# Antibody Fv variants against a small metal-binding protein

The target is a small metal-binding protein from Thermoplasmatales.

Target sequence: MTYYFKCRDLGWDCSFEHHAEKREDLYPRIRIHFHYAHATNEISDEMMKKIDSVITEGERRDDLPI

Starting Fv, with heavy (H:) and light (L:) chains each numbered sequentially: VH: QVQLQQSGPRLVRPSQTLSLTCAISGDSVSSSSVTWSWIRQSPSRGLEWLGRTFYRSSWLNDYAVSVKSRITVNPDTSRNQFTLQLNSVTPEDTALYYCARLEDTTGDQIDIYWGQGTLVTVSS VL: QSALTQPASVSGSPGQSITISCTGTSSDDVDLLGVTWYQQHPDKAPKVLLYYVSFRESGVSSRFSGSKSGNTASLTISGLQAEDQADYHCSSIAKNPLEVFGGGTKLTVL

Predicted complex (target, then binder):
Amino acid sequence: MTYYFKCRDLGWDCSFEHHAEKREDLYPRIRIHFHYAHATNEISDEMMKKIDSVITEGERRDDLPI
Amino acid sequence: QVQLQQSGPRLVRPSQTLSLTCAISGDSVSSSSVTWSWIRQSPSRGLEWLGRTFYRSSWLNDYAVSVKSRITVNPDTSRNQFTLQLNSVTPEDTALYYCARLEDTTGDQIDIYWGQGTLVTVSS
Amino acid sequence: QSALTQPASVSGSPGQSITISCTGTSSDDVDLLGVTWYQQHPDKAPKVLLYYVSFRESGVSSRFSGSKSGNTASLTISGLQAEDQADYHCSSIAKNPLEVFGGGTKLTVL
């Protein structure tokens, strides 16, 4: 089972995407991206709810990078 | 092509304020995809990130905890530059100071550009 | 500032491969997925080699590669050349709002 995050699903003009085999492994990379791209060093509870609401899951695609 | 040109004094007395300027060409200091940082380098501590200024709907700053009480990084949109002010300097603030531009255009790519460096000596 | 630990020096001969480590401490919550590697020649500003652990900056030779295992990120330089003699730095994000650098590694090509 693979978990997917697309930053554009938050409604922003942002092409960042990430996937992981465990849901909890998405958040470290999302935090780094927010630090550099969205001026966010600490993700609020409200923003975390939005992030959680757009995470999807499915079978891993053969062409995905690590 | 983006270029960062640093200026400022090379000798500062202890207890004074260190002030440096980074002039930007080929980009705007108010660019919403970019952060503008100061980093210093010394033999004893290596590279040390000091802080940044950036524009996201408003002007924002982040500062390293070690200097947070003494540092200010300000944009200057009229001159298209940004500045470093470090108050109450001691000889331990002697370092080669760099300004830097970081742009994260995708989650898989970061563009980082550095100024030429300014060696600042803090001495009596 | 304790955050990222690098060896002070590494040496190798032309044609060999060498590896430079960048180890985070668990007490600083360093996120190794954000590791960026820099090359710095004398009297020059640092130059980006790799970002996000393993993505090469445009124009950087494929002889430079990066990886992460556990709490350590690694820069590997294969086919070592004389011009690779330089200082190498790693950086990443620690607890907000900190950005941190390793202490740097001097690579000598013998």
């Amino acid at each position: 089972m693979t978990y997917y995050f697309k930053c554009r699903d938050l409604g922003w003009d942002c092409s960042f995407e990430h996937h992981a085999e465990k849901r909890e492994d998405l958040y470290p990379r999302i935090r780094i991206h927010f630090h550099y791209a969205h001026a966010t060093n600490e993700i609020s509870d409200e923003m975390m709810k939005k992030i959680d609401s757009v995470i999807t899951e499915g079978e891993r695609r053969d062409d995905l990078p690590i | 092509q983006v270029q960062l040109q640093q200026s400022g004094p090379r000798l500062v007395r202890p207890s004074q304020t260190l002030s440096l300027t980074c002039a930007i060409s080929g980009d705007s200091v108010s660019s919403s995809s970019v952060t503008w940082s100061w980093i210093r380098q010394s033999p004893s501590r290596g590279l040390e990130w000091l802080g940044r200024t950036f524009y996201r709907s408003s002007w924002l700053n982040d500062y390293a905890v070690s200097v947070k009480s003494r540092i200010t990084v300000n944009p200057d949109t009229s001159r298209n530059q940004f500045t470093l002010q470090l108050n109450s300097v001691t000889p331990e603030d002697t370092a080669l100071y760099y300004c830097a531009r970081l742009e994260d255009t995708t989650g898989d790519q970061i563009d980082i550009y550095w100024g030429q460096g300014t060696l600042v000596t803090v001495s009596s | 500032q304790s955050a990222l630990t690098q060896p002070a020096s590494v040496s190798g001969s032309p044609g060999q491969s060498i590896t430079i480590s960048c180890t985070g401490t668990s007490s600083d919550d360093v996120d190794l997925l954000g590791v960026t590697w820099y090359q710095q020649h004398p009297d020059k500003a640092p130059k980006v080699l790799l970002y996000y652990v393993s993505f090469r900056e445009s124009g950087v030779s494929s002889r430079f590669s990066g990886s992460k295992s556990g709490n350590t990120a690694s820069l590997t330089i294969s086919g070592l050349q004389a011009e690779d003699q330089a200082d190498y730095h790693c950086s990443s994000i620690a607890k907000n709002p900190l950005e941190v650098f390793g202490g740097g590694t001097k690579l000598t090509v013998l």

Every structure and binding effect described here comes from computation, not experiment.

1. What does H:I110V, in CDR-H3, do to binding? It is predicted to be neutral, and the starting design remains the parent. Isoleucine rests against target Y36, whereas the shorter valine has no steady partner, so this contact appears dispensable.

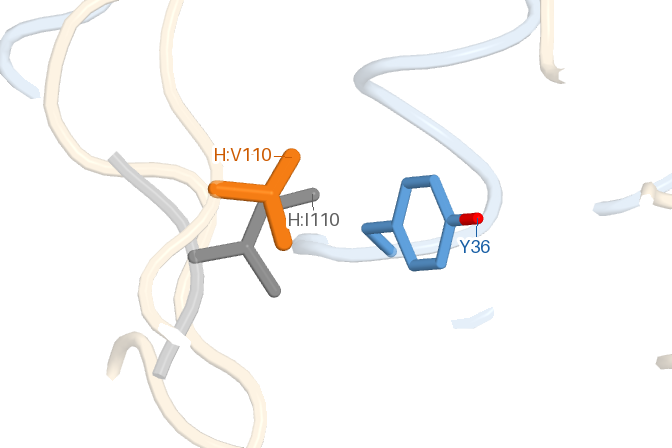
H:I110V beside target Y36, with the old side chain gray, the new one orange and the target blue. In every panel, a dashed line is a polar contact in that particular model; the text counts only contacts that most of the models share.

2. How does H:D104H, also in CDR-H3, fare? It scores about level with the parent and is not kept. Aspartate lies against target Y36 and A37, while histidine meets target H33 instead, perhaps an even trade.

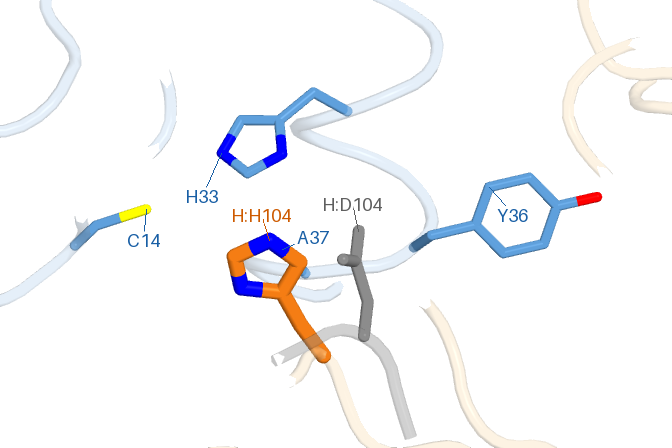
H:D104H with target C14, H33, Y36 and A37.

3. What follows from H:Q109T + L:L33D, in CDR-H3 and CDR-L1? Predicted binding hardly changes, and the parent stays. Neither residue at H:109 engages the target steadily. L:L33 only grazes target P28, R29 and I32, while aspartate settles against P28. Elsewhere, L:K95 gains a salt bridge to target E42 and H:D104 leaves target Y36.

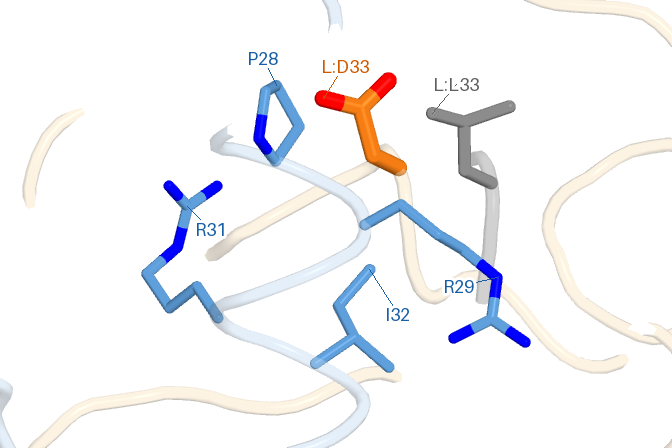
L:L33D with target P28, R29, R31 and I32.

4. How does the calculation treat L:A94Y, in CDR-L3? The variant is disfavored and dropped. Alanine has no steady target contact, and the variant cannot be placed reliably on the target. The large ring may disturb the loop, but contacts cannot establish that.

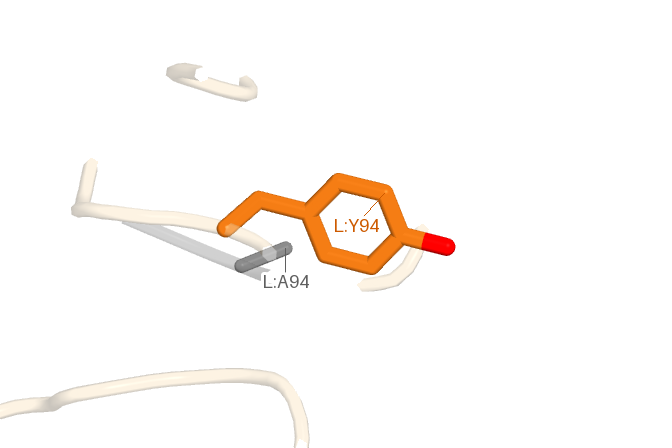
L:A94Y laid onto the parent's pose, with no target residue near enough to draw.

5. What happens with H:D104N + L:E99Q, in CDR-H3 and CDR-L3? The pair is predicted to bind worse and is set aside. In the parent, H:D104 touches target Y36 and A37, and L:E99 hydrogen-bonds to target H35. Turning both acids into amides removes negative charge, but the resulting pose is uncertain and neither replacement can be blamed alone.

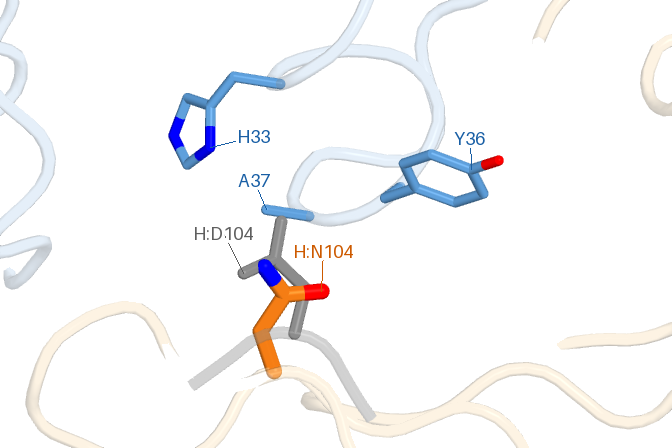
H:D104N laid onto the parent's pose, with target H33, Y36 and A37.

6. How does H:F54L, in CDR-H2, compare with the parent? It is predicted to bind far better and becomes the parent. Phenylalanine meets target A39, whereas leucine lies along A37, H38 and A39. H:R56 gains a hydrogen bond to target H38, H:L60 reaches target A39, and H:D104 forms a salt bridge with target R29, although L:E99 loses its bond to target H35. The smaller, more flexible side chain plausibly lets the binder seat better against this target loop.

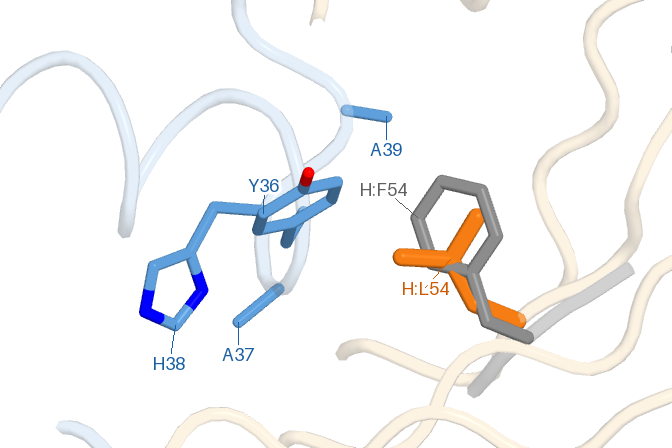
H:F54L with target Y36, A37, H38 and A39, the old binder laid onto the new pose.

7. What is the effect of H:L102W, in CDR-H3? The variant scores far below the parent and is discarded. Both side chains contact target Y36, but with tryptophan present, H:D104 and H:I110 lose touch with that tyrosine. The bulky indole probably crowds out its neighbors.

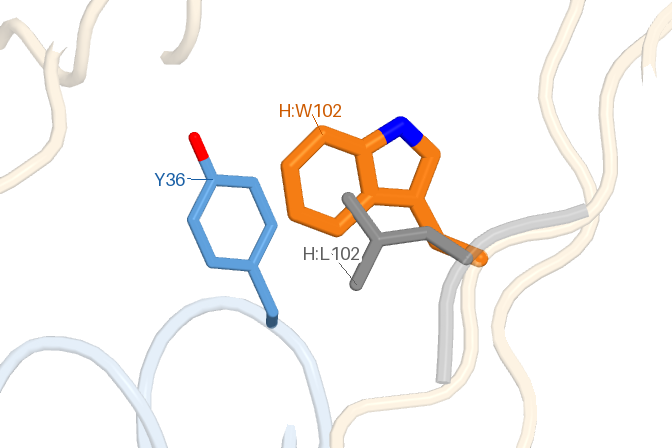
H:L102W beside target Y36.

8. Where does H:T105L, in CDR-H3, rank? It outperforms the parent in silico and is carried forward. A backbone hydrogen bond to target E17 gives way to one with target R29. H:T106 now leans on target E17 and bonds to the backbone of target S15 and E17, while H:G107 lets go of target R29 and H:I110 of target Y36. The benefit seems to come from a rearranged loop more than from direct hydrophobic contact.

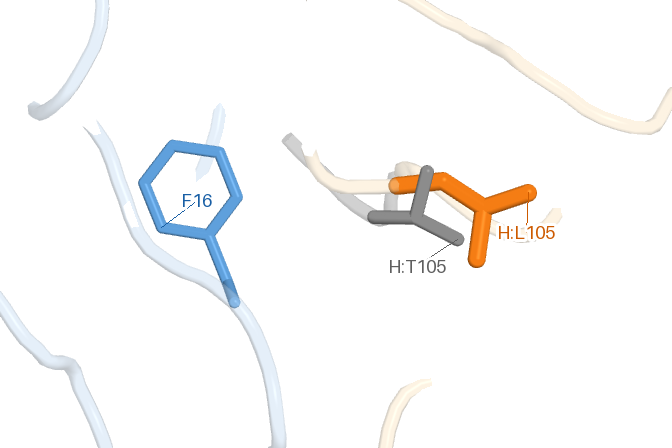
H:T105L beside target F16.

9. What does H:L105Y do at the same position? It is predicted to be strongly deleterious, so leucine stays. Tyrosine merely brushes target S15 and F16, and the backbone bond to target R29 disappears. H:T106 also loses its bonds to target S15 and E17, though H:D104 gains one to target H33. The ring may not fit the loop arrangement that leucine allows.

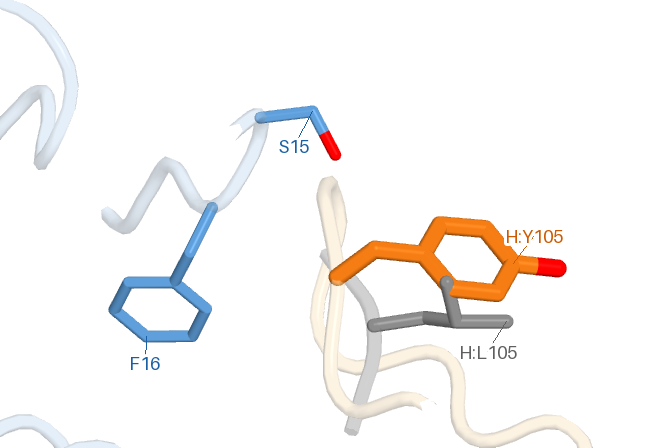
H:L105Y with target S15 and F16.

10. How does H:T35M + H:R52H, in CDR-H1 and CDR-H2, perform? The calculation shows no real preference, and the parent is retained. Methionine exchanges threonine's hydrogen bond to the backbone of target Y36 for packing against that residue. Histidine forfeits arginine's bond to the backbone of target H35. New bonds from H:S33 to target A37 and from L:E99 to target H35 may compensate.

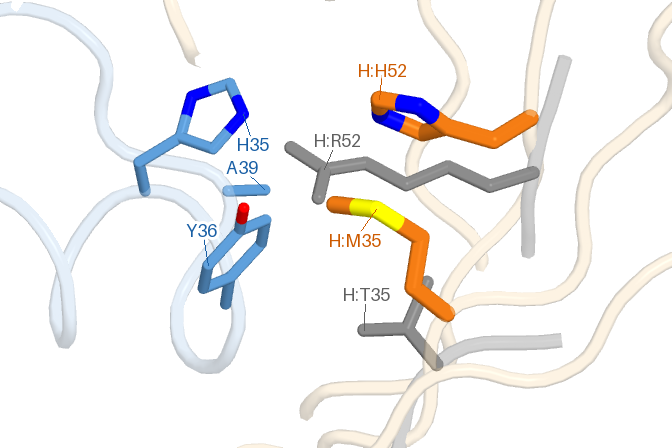
H:T35M + H:R52H with target H35, Y36 and A39.

11. What comes of H:D108N + L:G34A, in CDR-H3 and CDR-L1? The pair is favored by the calculation, and both replacements join the parent. At H:108, a salt bridge to target R29 becomes a hydrogen bond. Glycine at L:34 only skims target I32 and Y36, whereas alanine's methyl group rests on I32. H:I110 regains target Y36, while H:T106 loses its bond to target S15. Snugger nonpolar contact could explain the gain, but neither replacement is tested alone.

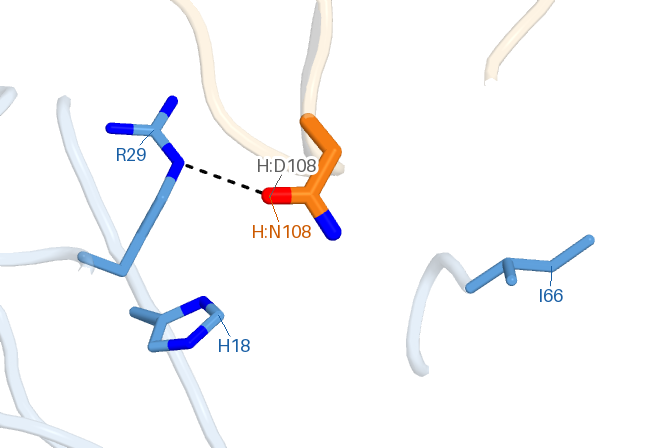
H:D108N with target H18, R29 and I66.

12. How does H:R56T, in CDR-H2, affect the design? It is predicted to bind about as well and is not adopted. Threonine keeps arginine's contact with target H38, suggesting that a long, charged side chain is unnecessary here. H:S33 picks up target A37 as H:S32 releases target D13.

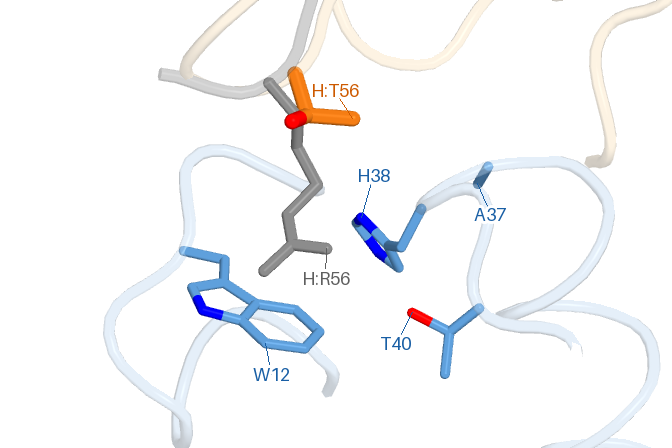
H:R56T with target W12, A37, H38 and T40.

13. What about L:F55Y, in CDR-L2? The variant roughly ties with the parent in silico, so phenylalanine stays. With the added hydroxyl, the ring no longer holds steadily against target I66, and H:I110 slips off target Y36. Neither contact appears decisive.

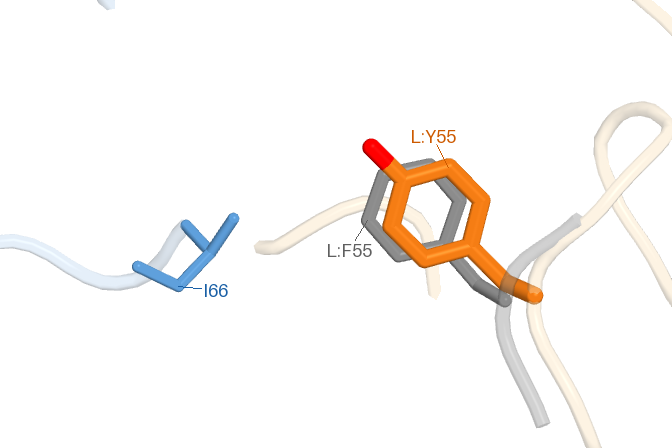
L:F55Y beside target I66.

14. Where does H:L54V, in CDR-H2, stand? It scores much like the parent, which keeps its leucine. Leucine lies against target H38 and A39, while valine scarcely reaches target Y36 and A37. New contacts from H:S33 to target A37 and H:R52 to target A39 may offset this, along with losses at target D13 and Y36. Either aliphatic side chain seems to fit.

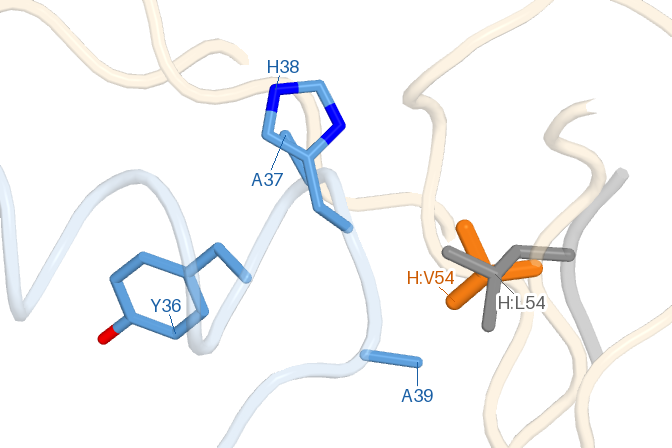
H:L54V with target Y36, A37, H38 and A39.

15. What results from H:D104E + H:L105G, in CDR-H3? The pair underperforms by a wide margin in silico and is rejected. Glutamate preserves aspartate's salt bridge to target R29 and hydrogen bond to target H33, but leaves target Y36. Glycine loses the backbone bond to R29, and H:S32 and H:R56 part from target D13 and H38, respectively. Glycine may loosen the loop or the longer acid may shift it, and this variant cannot separate the two.

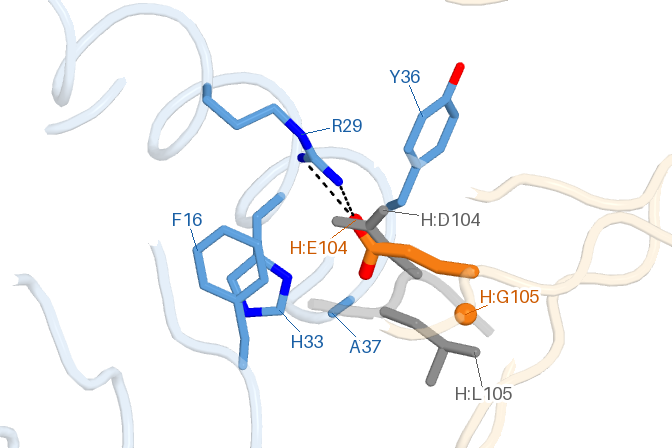
H:D104E + H:L105G with target F16, R29, H33, Y36 and A37.

The best design overall is variant 11, which carries H:F54L + H:T105L + H:D108N + L:G34A. It is predicted to bind far better than the start, and its interface is modeled with confidence.

Final sequence: VH: QVQLQQSGPRLVRPSQTLSLTCAISGDSVSSSSVTWSWIRQSPSRGLEWLGRTLYRSSWLNDYAVSVKSRITVNPDTSRNQFTLQLNSVTPEDTALYYCARLEDLTGNQIDIYWGQGTLVTVSS VL: QSALTQPASVSGSPGQSITISCTGTSSDDVDLLAVTWYQQHPDKAPKVLLYYVSFRESGVSSRFSGSKSGNTASLTISGLQAEDQADYHCSSIAKNPLEVFGGGTKLTVL

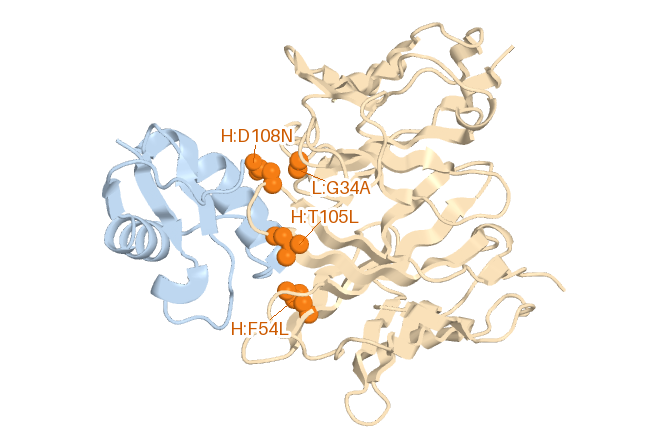
The final complex, with the target pale blue, the binder pale orange and side chains that differ from the start as orange spheres.

The predictions favor a binder that covers the target helix from P28 to A37 and the loop after it. Target I32 and Y36 take largely nonpolar partners: L:L33, L:A34 and L:Y52 at I32, H:L102 at Y36, and L:I93 at both. Target R29 takes polar ones, namely the acid H:D104, the amide H:N108, L:Y52 and the backbone of H:L105. Around this core, H:T106 bonds to the backbone of target E17, and L:K95 pairs with target E42.

The clearest computed preferences are for a compact aliphatic residue at H:54, beside target A37 to A39, and for leucine at H:105. Asparagine at H:108 and alanine at L:34 are favored as a pair, while H:56, H:110 and L:55 tolerate the replacements tried. The predictions argue against bulky aromatics at H:54, H:102, H:105 and L:94, against neutralizing H:D104 and L:E99 together, and against combining a longer acid at H:104 with glycine at H:105.